Q: The target is a CENP-V/GFA domain-containing protein from Pseudomonadota: MSTSYSGGCACGAVRYNVSGEPVAMVDCQCRQCQRESGTGHQSHMVFMAAEVEIHGSTSAWEMTGDGGTLKRPAFCPTCGSPVFMTFPATPDIFILRPASLDQPEHYKPTLVTWTEAAQAWDHVDPTAASFPRMPPAG

The starting binder is a nanobody, numbered sequentially rather than by an antibody scheme: QVQLVESGGGLVQAGGSLRLSCAASGFTISRKPMYWYRQAPGKEREWVAAILSSDSSTEYADSVKGRFTISRDNAKNTVYLQMNSLKPEDTAVYYCYVNLRRAYWGQGTQVTVSA

Predicted complex (target, then binder):
């Protein structure tokens, strides 16, 4: 009934356990996500209701998404690995960075956003639903 | 079951201090992200502070940075918000929040800061 996802940063200083069900798995090719991830997209394993435990210290910074939404990407201050992202205005949302999972094969993206910003060298799954920008709400 | 109970609110003059408490029952707070939010009359609820991990990683909204301090006492299963240099714009109901596969909010405690 309950699914649990464990992971952490590359150096081991930050570890987490997240109990819940992901509601979406999305790769975003926007320039913000490129810069935050250090490659052609950022991956989002999205939870709307999760029980989270975190070991170690994270650092975070604030950025504003296209719709004005305040986001706080978190990373290990020792090794720099991105681990998760939170939204102060919407505390139910918790986003794991799938590369930080102990079992990254659980990440199966079905959606790609901001394809109009994609770099030619960034090849995402062609079977995923894709949008030039964000998909329409609702 | 799971319950969050805030206390420590009250009336205080600008420049004063208050310490809010959020006593948790039905779960242990250690290592779990815990949050304070506030809501002024006629306004949307806004985030104030977070304490994320067992080693007390803390985050603050810009409007309270340097004035407010979030902390926790795992032995008492309680989260605190120390509020210093209070301003009239800090007047609000303050809520404690945790996500344990569903959202849990406390009942809130009123803070009123008079000029």
């Amino acid at each position: 009934m309950s699914t649990s996802y464990s992971g952490g940063c590359a150096c081991g200083a930050v570890r987490y356990n997240v109990s819940g069900e992901p509601v979406a798995m999305v790769d975003c090719q926007c320039r913000q996500c490129q810069r935050e991830s250090g490659t052609g997209h950022q991956s989002h394993m999205v939870f709307m209701a999760a029980e989270v435990e975190i070991h170690g210290s994270t650092s975070a910074w604030e950025m504003t998404g296209d719709g004005g939404t305040l986001k706080r990407p978190a990373f290990c201050p020792t090794c720099g690995s991105p681990v998760f992202m939170t939204f102060p205005a919407t505390p139910d949302i918790f986003i794991l960075r799938p590369a930080s999972l102990d079992q990254p094969e659980h990440y199966k993206p079905t959606l790609v956003t901001w394809t109009e910003a994609a770099q030619a060298w960034d090849h995402v799954d062609p079977t995923a639903a894709s949008f030039p920008r964000m998909p329409p709400a609702g | 079951q799971v319950q969050l109970v805030e206390s420590g609110g009250g009336l205080v003059q600008a420049g004063g201090s208050l310490r809010l408490s959020c006593a948790a029952s039905g779960f242990t707070i250690s290592r779990k992200p815990m949050y304070w939010y506030r809501q002024a009359p006629g306004k949307e609820r806004e985030w104030v502070a977070a304490i994320l991990s067992s080693d007390s990683s803390t985050e603050y909204a810009d409007s309270v940075k340097g004035r407010f301090t979030i902390s926790r006492d795992n032995a008492k299963n309680t989260v605190y918000l120390q509020m210093n240099s209070l301003k009239p714009e800090d007047t609000a109901v303050y809520y404690c929040y945790v996500n344990l596969r569903r959202a849990y909010w406390g009942q809130g405690t009123q803070v009123t800061v008079s000029a």

Where do they meet?

A: All structures and binding outcomes here are computational estimates, not measurements. The binder's CDR1 lies along the target strand from Glu51 to His55, and CDR2 reaches the loop that follows. CDR3 touches target Ala49, Glu51, Pro91 and Asp92, while the framework meets Arg72, Pro88 and Pro91.

Q: The opening round swaps D55S/Y97D. Binder Asp55 grazes target Gly56 and Ser57, while Tyr97 rests on Pro91 and hydrogen-bonds to Asp92 and both residues' backbones. What happens?

A: The variant underperforms badly in silico, with no reliable pose. Losing the ring and placing a negative charge near target Asp92 probably both hurt.

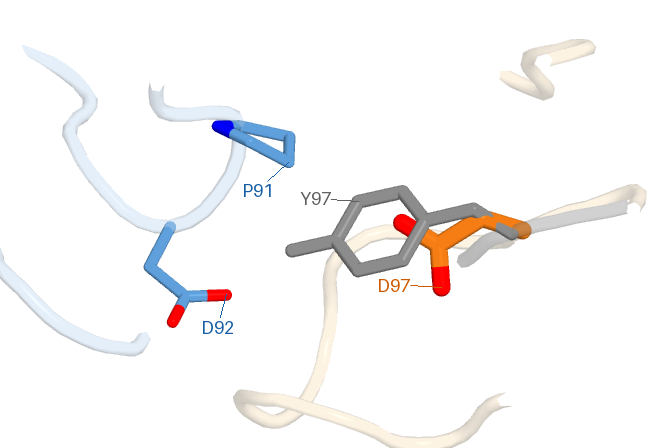
Y97D overlaid on the parent's pose near Pro91 and Asp92, with the old side chain gray, the new one orange and target residues blue. The close-ups each come from a single predicted structure, whose polar contacts are dashed; the text goes by what most predictions agree on, which may be fewer bonds.

Q: And R31Q/S57I? Binder Arg31 pairs backbones with target Ile54 and leans on His55; binder Ser57 hydrogen-bonds to the Thr58 backbone.

A: This also underperforms by far, and its placement is uncertain. Isoleucine lacks serine's hydrogen-bonding hydroxyl, though either swap could be responsible.

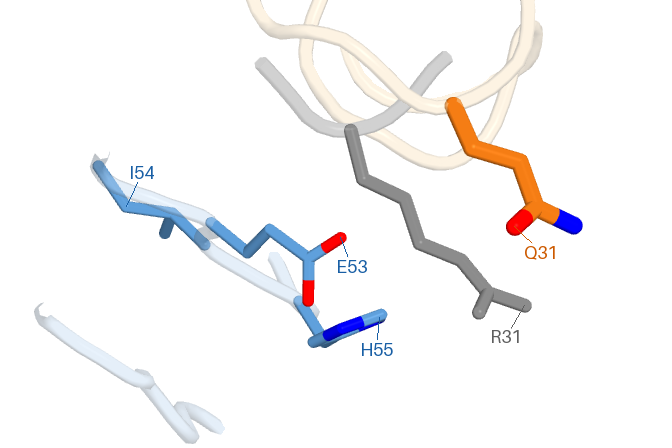
R31Q beside target Glu53, Ile54 and His55.

Q: In L52Y/R102T, binder Leu52 only brushes target Ile54 and Thr58, and Arg102 hardly reaches Ala49. How does it fare?

A: It heavily underperforms the parent, the best design so far. No convincing complex emerges; tyrosine may be too bulky here.

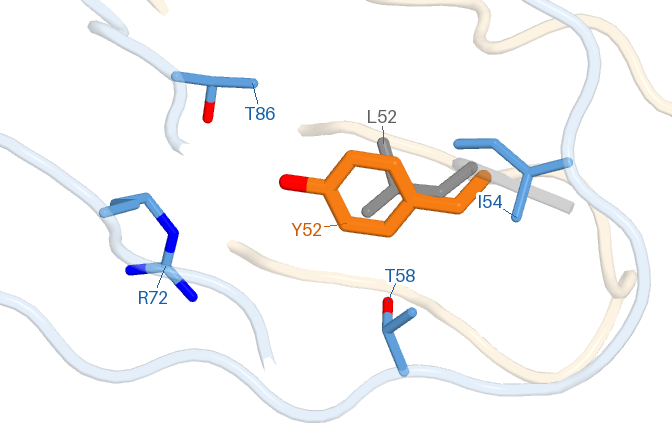
L52Y overlaid on the parent's pose near target Ile54, Thr58, Arg72 and Thr86.

Q: What about R31S/R102F, replacing the arginines by target His55 and Ala49?

A: It roughly matches the parent, which stays. Ser31 keeps the backbone bond to target Ile54, and Phe102 finds no lasting partner. Binder Ser54 gains a backbone bond to Ile54, and Tyr37 settles against Pro88. Neither arginine side chain seems essential.

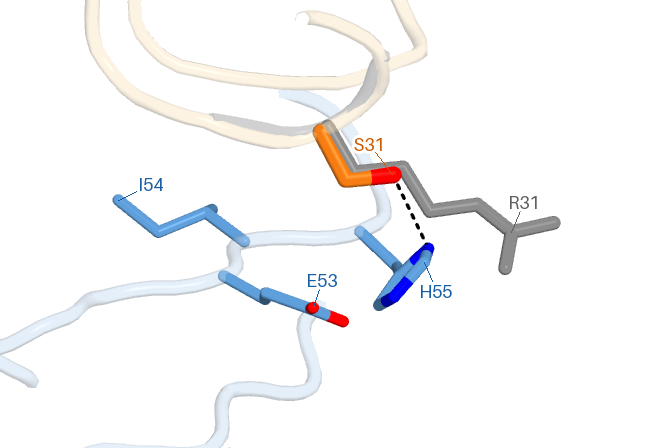
R31S alongside target Glu53, Ile54 and His55.

Q: R31T/K32Y changes Arg31 again, along with binder Lys32, which forms salt bridges to target Glu51 and Glu53. The result?

A: It underperforms severely in silico, without a dependable pose. Since position 31 can accept serine, the likelier cause is losing the positive charge facing both glutamates.

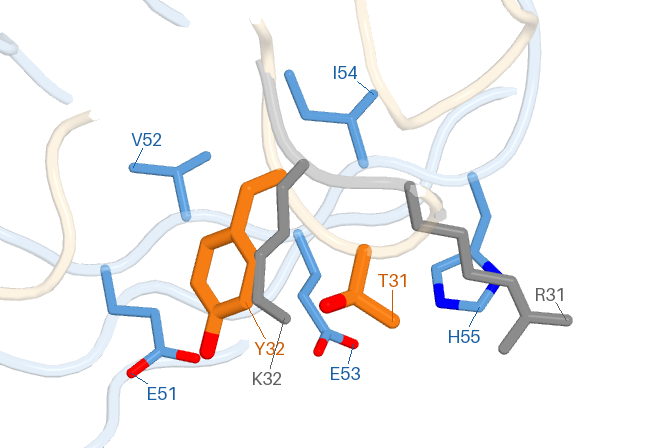
R31T/K32Y overlaid on the parent's pose along target Glu51 to His55.

Q: With S54N/E59R, binder Ser54 skims target Ile54 and Gly56, and Glu59 has a salt bridge to Arg72. What follows?

A: The pair underperforms by a wide margin and cannot be placed confidently. Arginine facing target Arg72 would plausibly turn attraction into repulsion.

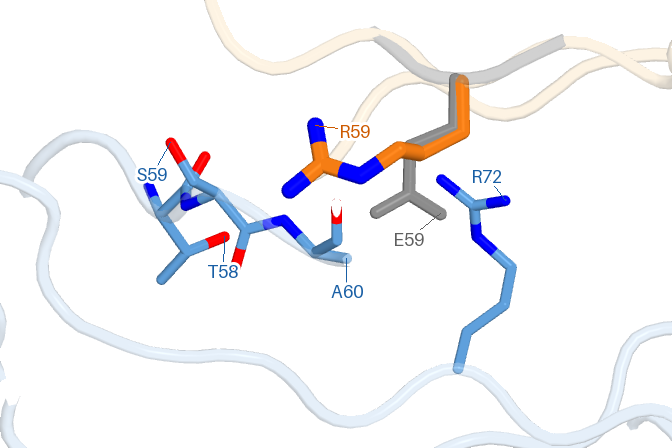
E59R overlaid on the parent's pose near target Thr58, Ala60 and Arg72.

Q: R31S/P33Q alters binder Arg31, by target Ile54 and His55, and Pro33, which sits against Val52. How does that compare?

A: It greatly underperforms, with no trustworthy pose. R31S was tolerated earlier, so suspicion falls on P33Q. Proline may hold CDR1 in shape against the strand.

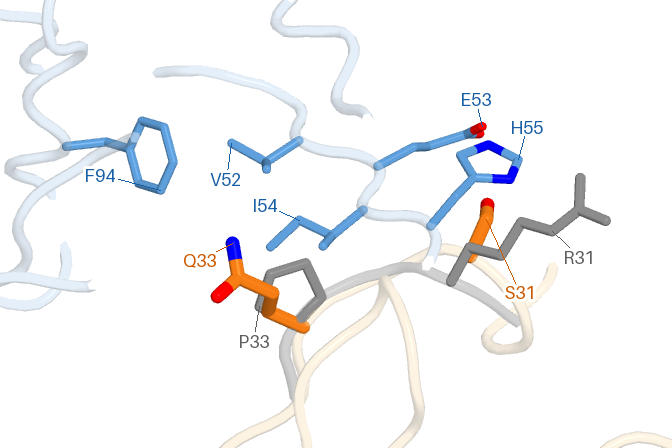
R31S/P33Q overlaid on the parent's pose near target Val52, Ile54 and Phe94.

Q: N99A/R102G shrinks two CDR3 residues. Asn99 lies against target Ala49, which Arg102 just grazes. What is predicted?

A: This one outperforms the parent in silico and takes its place, so both swaps carry forward. Ala99 retains the Ala49 contact, and Gly102 forms a backbone hydrogen bond with that residue. Less bulk and more flexibility may let the loop approach closely, though the swaps' contributions cannot be separated.

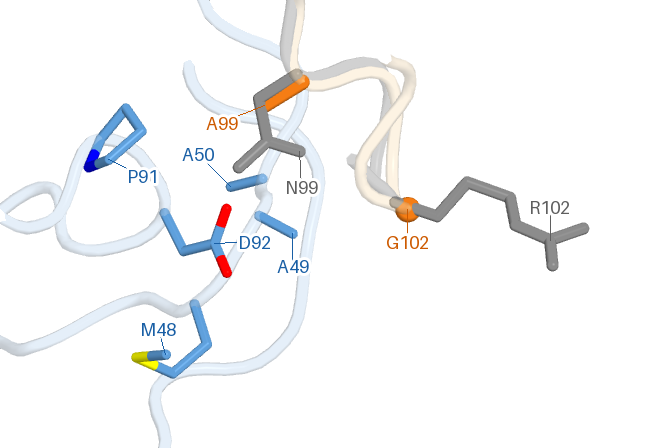
N99A/R102G near target Ala49, Ala50, Pro91 and Asp92.

Q: What of L52I/S53R? In this parent, binder Leu52 touches target Phe84, while Ser53 contacts Ile54 and bonds to the Gly56 backbone.

A: It underperforms substantially. Ile52 contacts target Ile54 instead of Phe84. Arg53 keeps the Gly56 bond and adds one to Ser57, but leaves Ile54. The altered packing may cost more than the added bond returns.

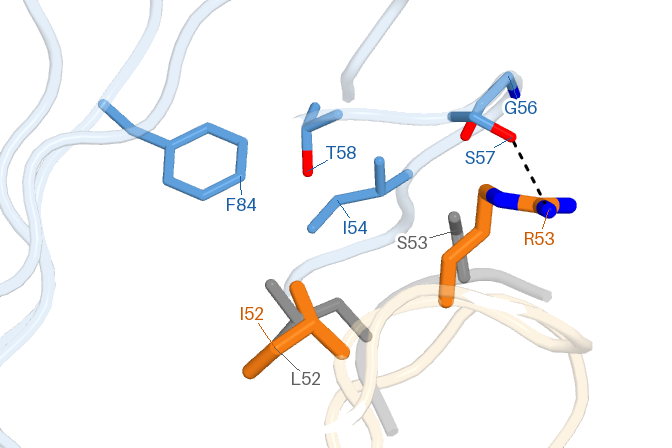
L52I/S53R among target Ile54, Gly56, Ser57 and Phe84.

Q: Y97F/A99H changes binder Tyr97, which lies on target Pro91 and bonds to Asp92, and Ala99, next to Ala49. How does it do?

A: In silico it underperforms by a long way. Phe97 stays on Pro91 but has no hydroxyl for Asp92. His99 shifts to Pro91 and Asp92, bonding to their backbones, and binder Arg101 loses a contact with target Ser19. The new bonds apparently do not compensate.

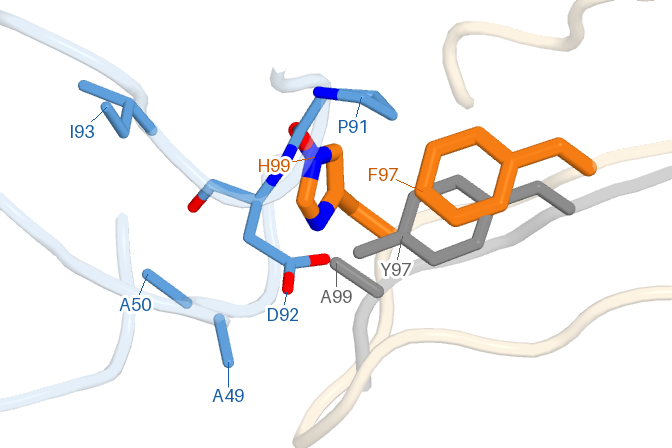
Y97F/A99H near target Ala49, Pro91 and Asp92.

Q: And R31I/P33L? Binder Arg31 now bonds to target His55 as well as Ile54, and Pro33 still touches Val52.

A: The variant sharply underperforms the parent. Ile31 keeps the Ile54 backbone bond and touches Glu53 and His55, but loses the His55 hydrogen bond. Leu33 trades Val52 for Ile54 and Phe94. As with glutamine, replacing proline may disturb the loop's shape.

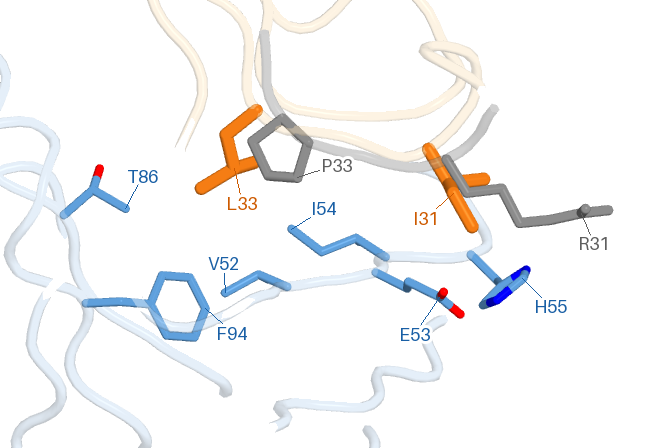
R31I/P33L near target Val52, Ile54, His55 and Phe94.

Q: Y97F/A99V revisits the binder residues facing target Pro91, Asp92 and Ala49. What does valine bring?

A: Again the pair underperforms heavily. Phe97 lacks the Asp92 bond, and Val99 touches Ala49 and Asp92. Binder Leu100 gains a backbone bond to Glu51, but Arg101 and Gly102 lose theirs to Ala49. Valine may displace the loop, although the missing hydroxyl could explain both Y97F results.

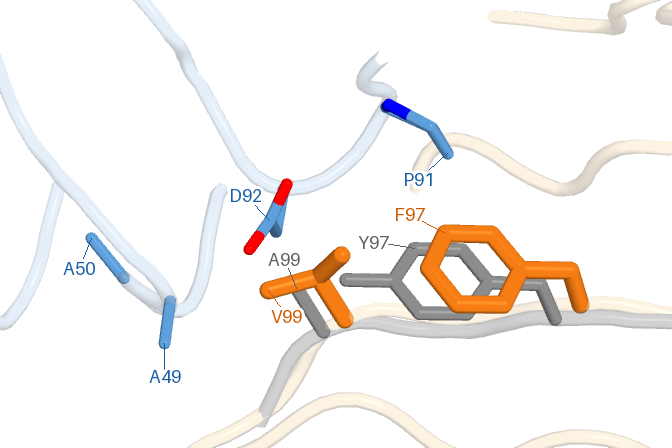
Y97F/A99V beside target Ala49, Ala50, Pro91 and Asp92.

Q: In S57N/L100M, binder Ser57 bonds to the target's Thr58 backbone and Leu100 rests against Glu51. Where does that land?

A: It outperforms in silico and becomes the parent. Asn57 hydrogen-bonds to Thr58 and also touches the target's Ser57, so a longer polar side chain may suit this loop. Met100 keeps the Glu51 contact, which leaves its contribution unclear.

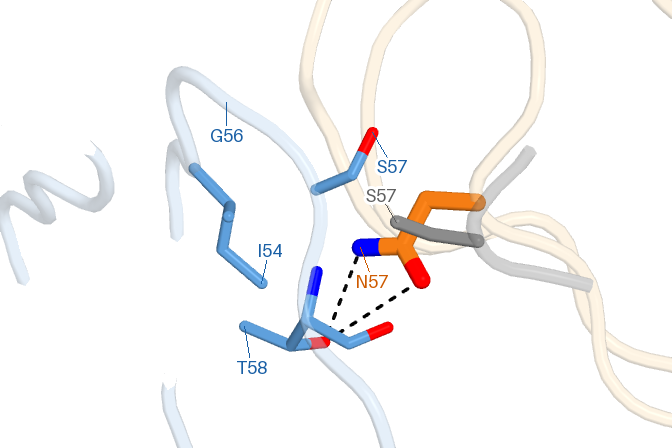
S57N beside target Gly56, Ser57 and Thr58.

Q: How about R31M/A99W, at the binder residues against target His55 and Ala49?

A: It underperforms drastically and yields no credible pose. Tryptophan probably overfills the space at 99, though methionine's role is unresolved.

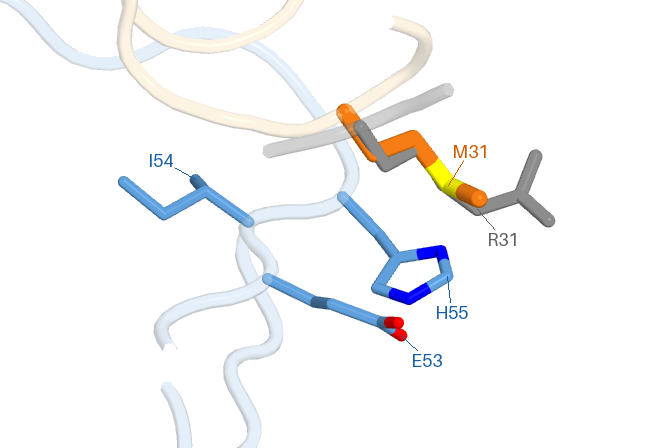
R31M near target Glu53, Ile54 and His55.

Q: R31S/G102A changes two binder residues that make backbone bonds, to target Ile54 and Ala49 respectively. Does it matter?

A: It performs about level with the parent, which is kept. Ser31 preserves its bond, while Ala102 merely brushes Ala49. Gains in CDR2, including a backbone bond from binder Ser54 to target Ile54, may offset that loss.

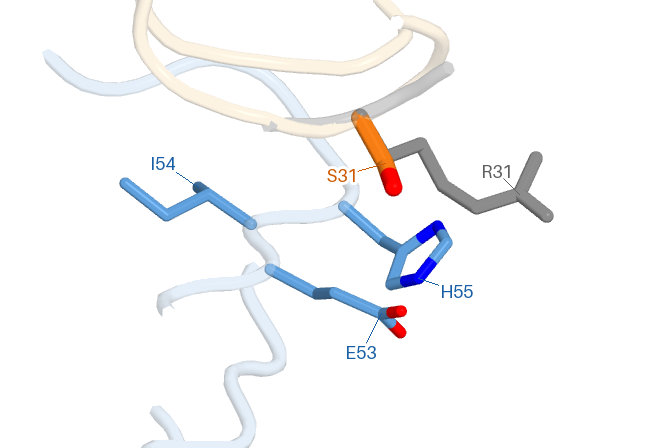
R31S next to target Glu53, Ile54 and His55.

Q: Which design comes out best overall?

A: The one carrying S57N/N99A/L100M/R102G, which far outperforms the start in silico and has a confidently predicted interface: QVQLVESGGGLVQAGGSLRLSCAASGFTISRKPMYWYRQAPGKEREWVAAILSSDSNTEYADSVKGRFTISRDNAKNTVYLQMNSLKPEDTAVYYCYVAMRGAYWGQGTQVTVSA

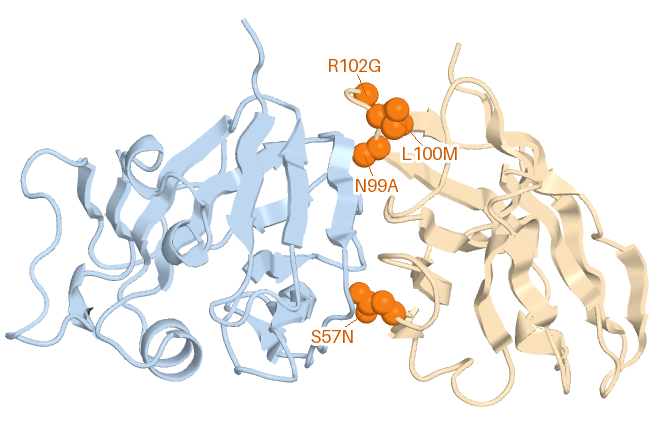
The final complex, with the target pale blue, the binder pale orange and side chains that differ from the start as orange spheres.

Q: So what does this target want from a binder?

A: The predictions favor complementary charges, with binder Lys32 facing target Glu51 and Glu53, Arg101 facing Glu51, and Glu59 facing Arg72. Around target Pro88 and Pro91 they favor the binder's aromatic Tyr37, Trp47, Tyr97 and Trp105, with Tyr97's hydroxyl reaching Asp92.

Along the target strand, binder position 31 supplies a backbone bond with either arginine or serine, while Pro33, Leu52 and Ser53 seem best retained. A polar residue such as asparagine suits 57, and small residues at 99 and 102 appear to help CDR3 approach target Ala49.

The predictions disfavor bulk at 99, replacing Pro33 or Tyr97, and removing or reversing the charges at 32 and 59. Because every swap came paired with another, these preferences for single positions remain inferences.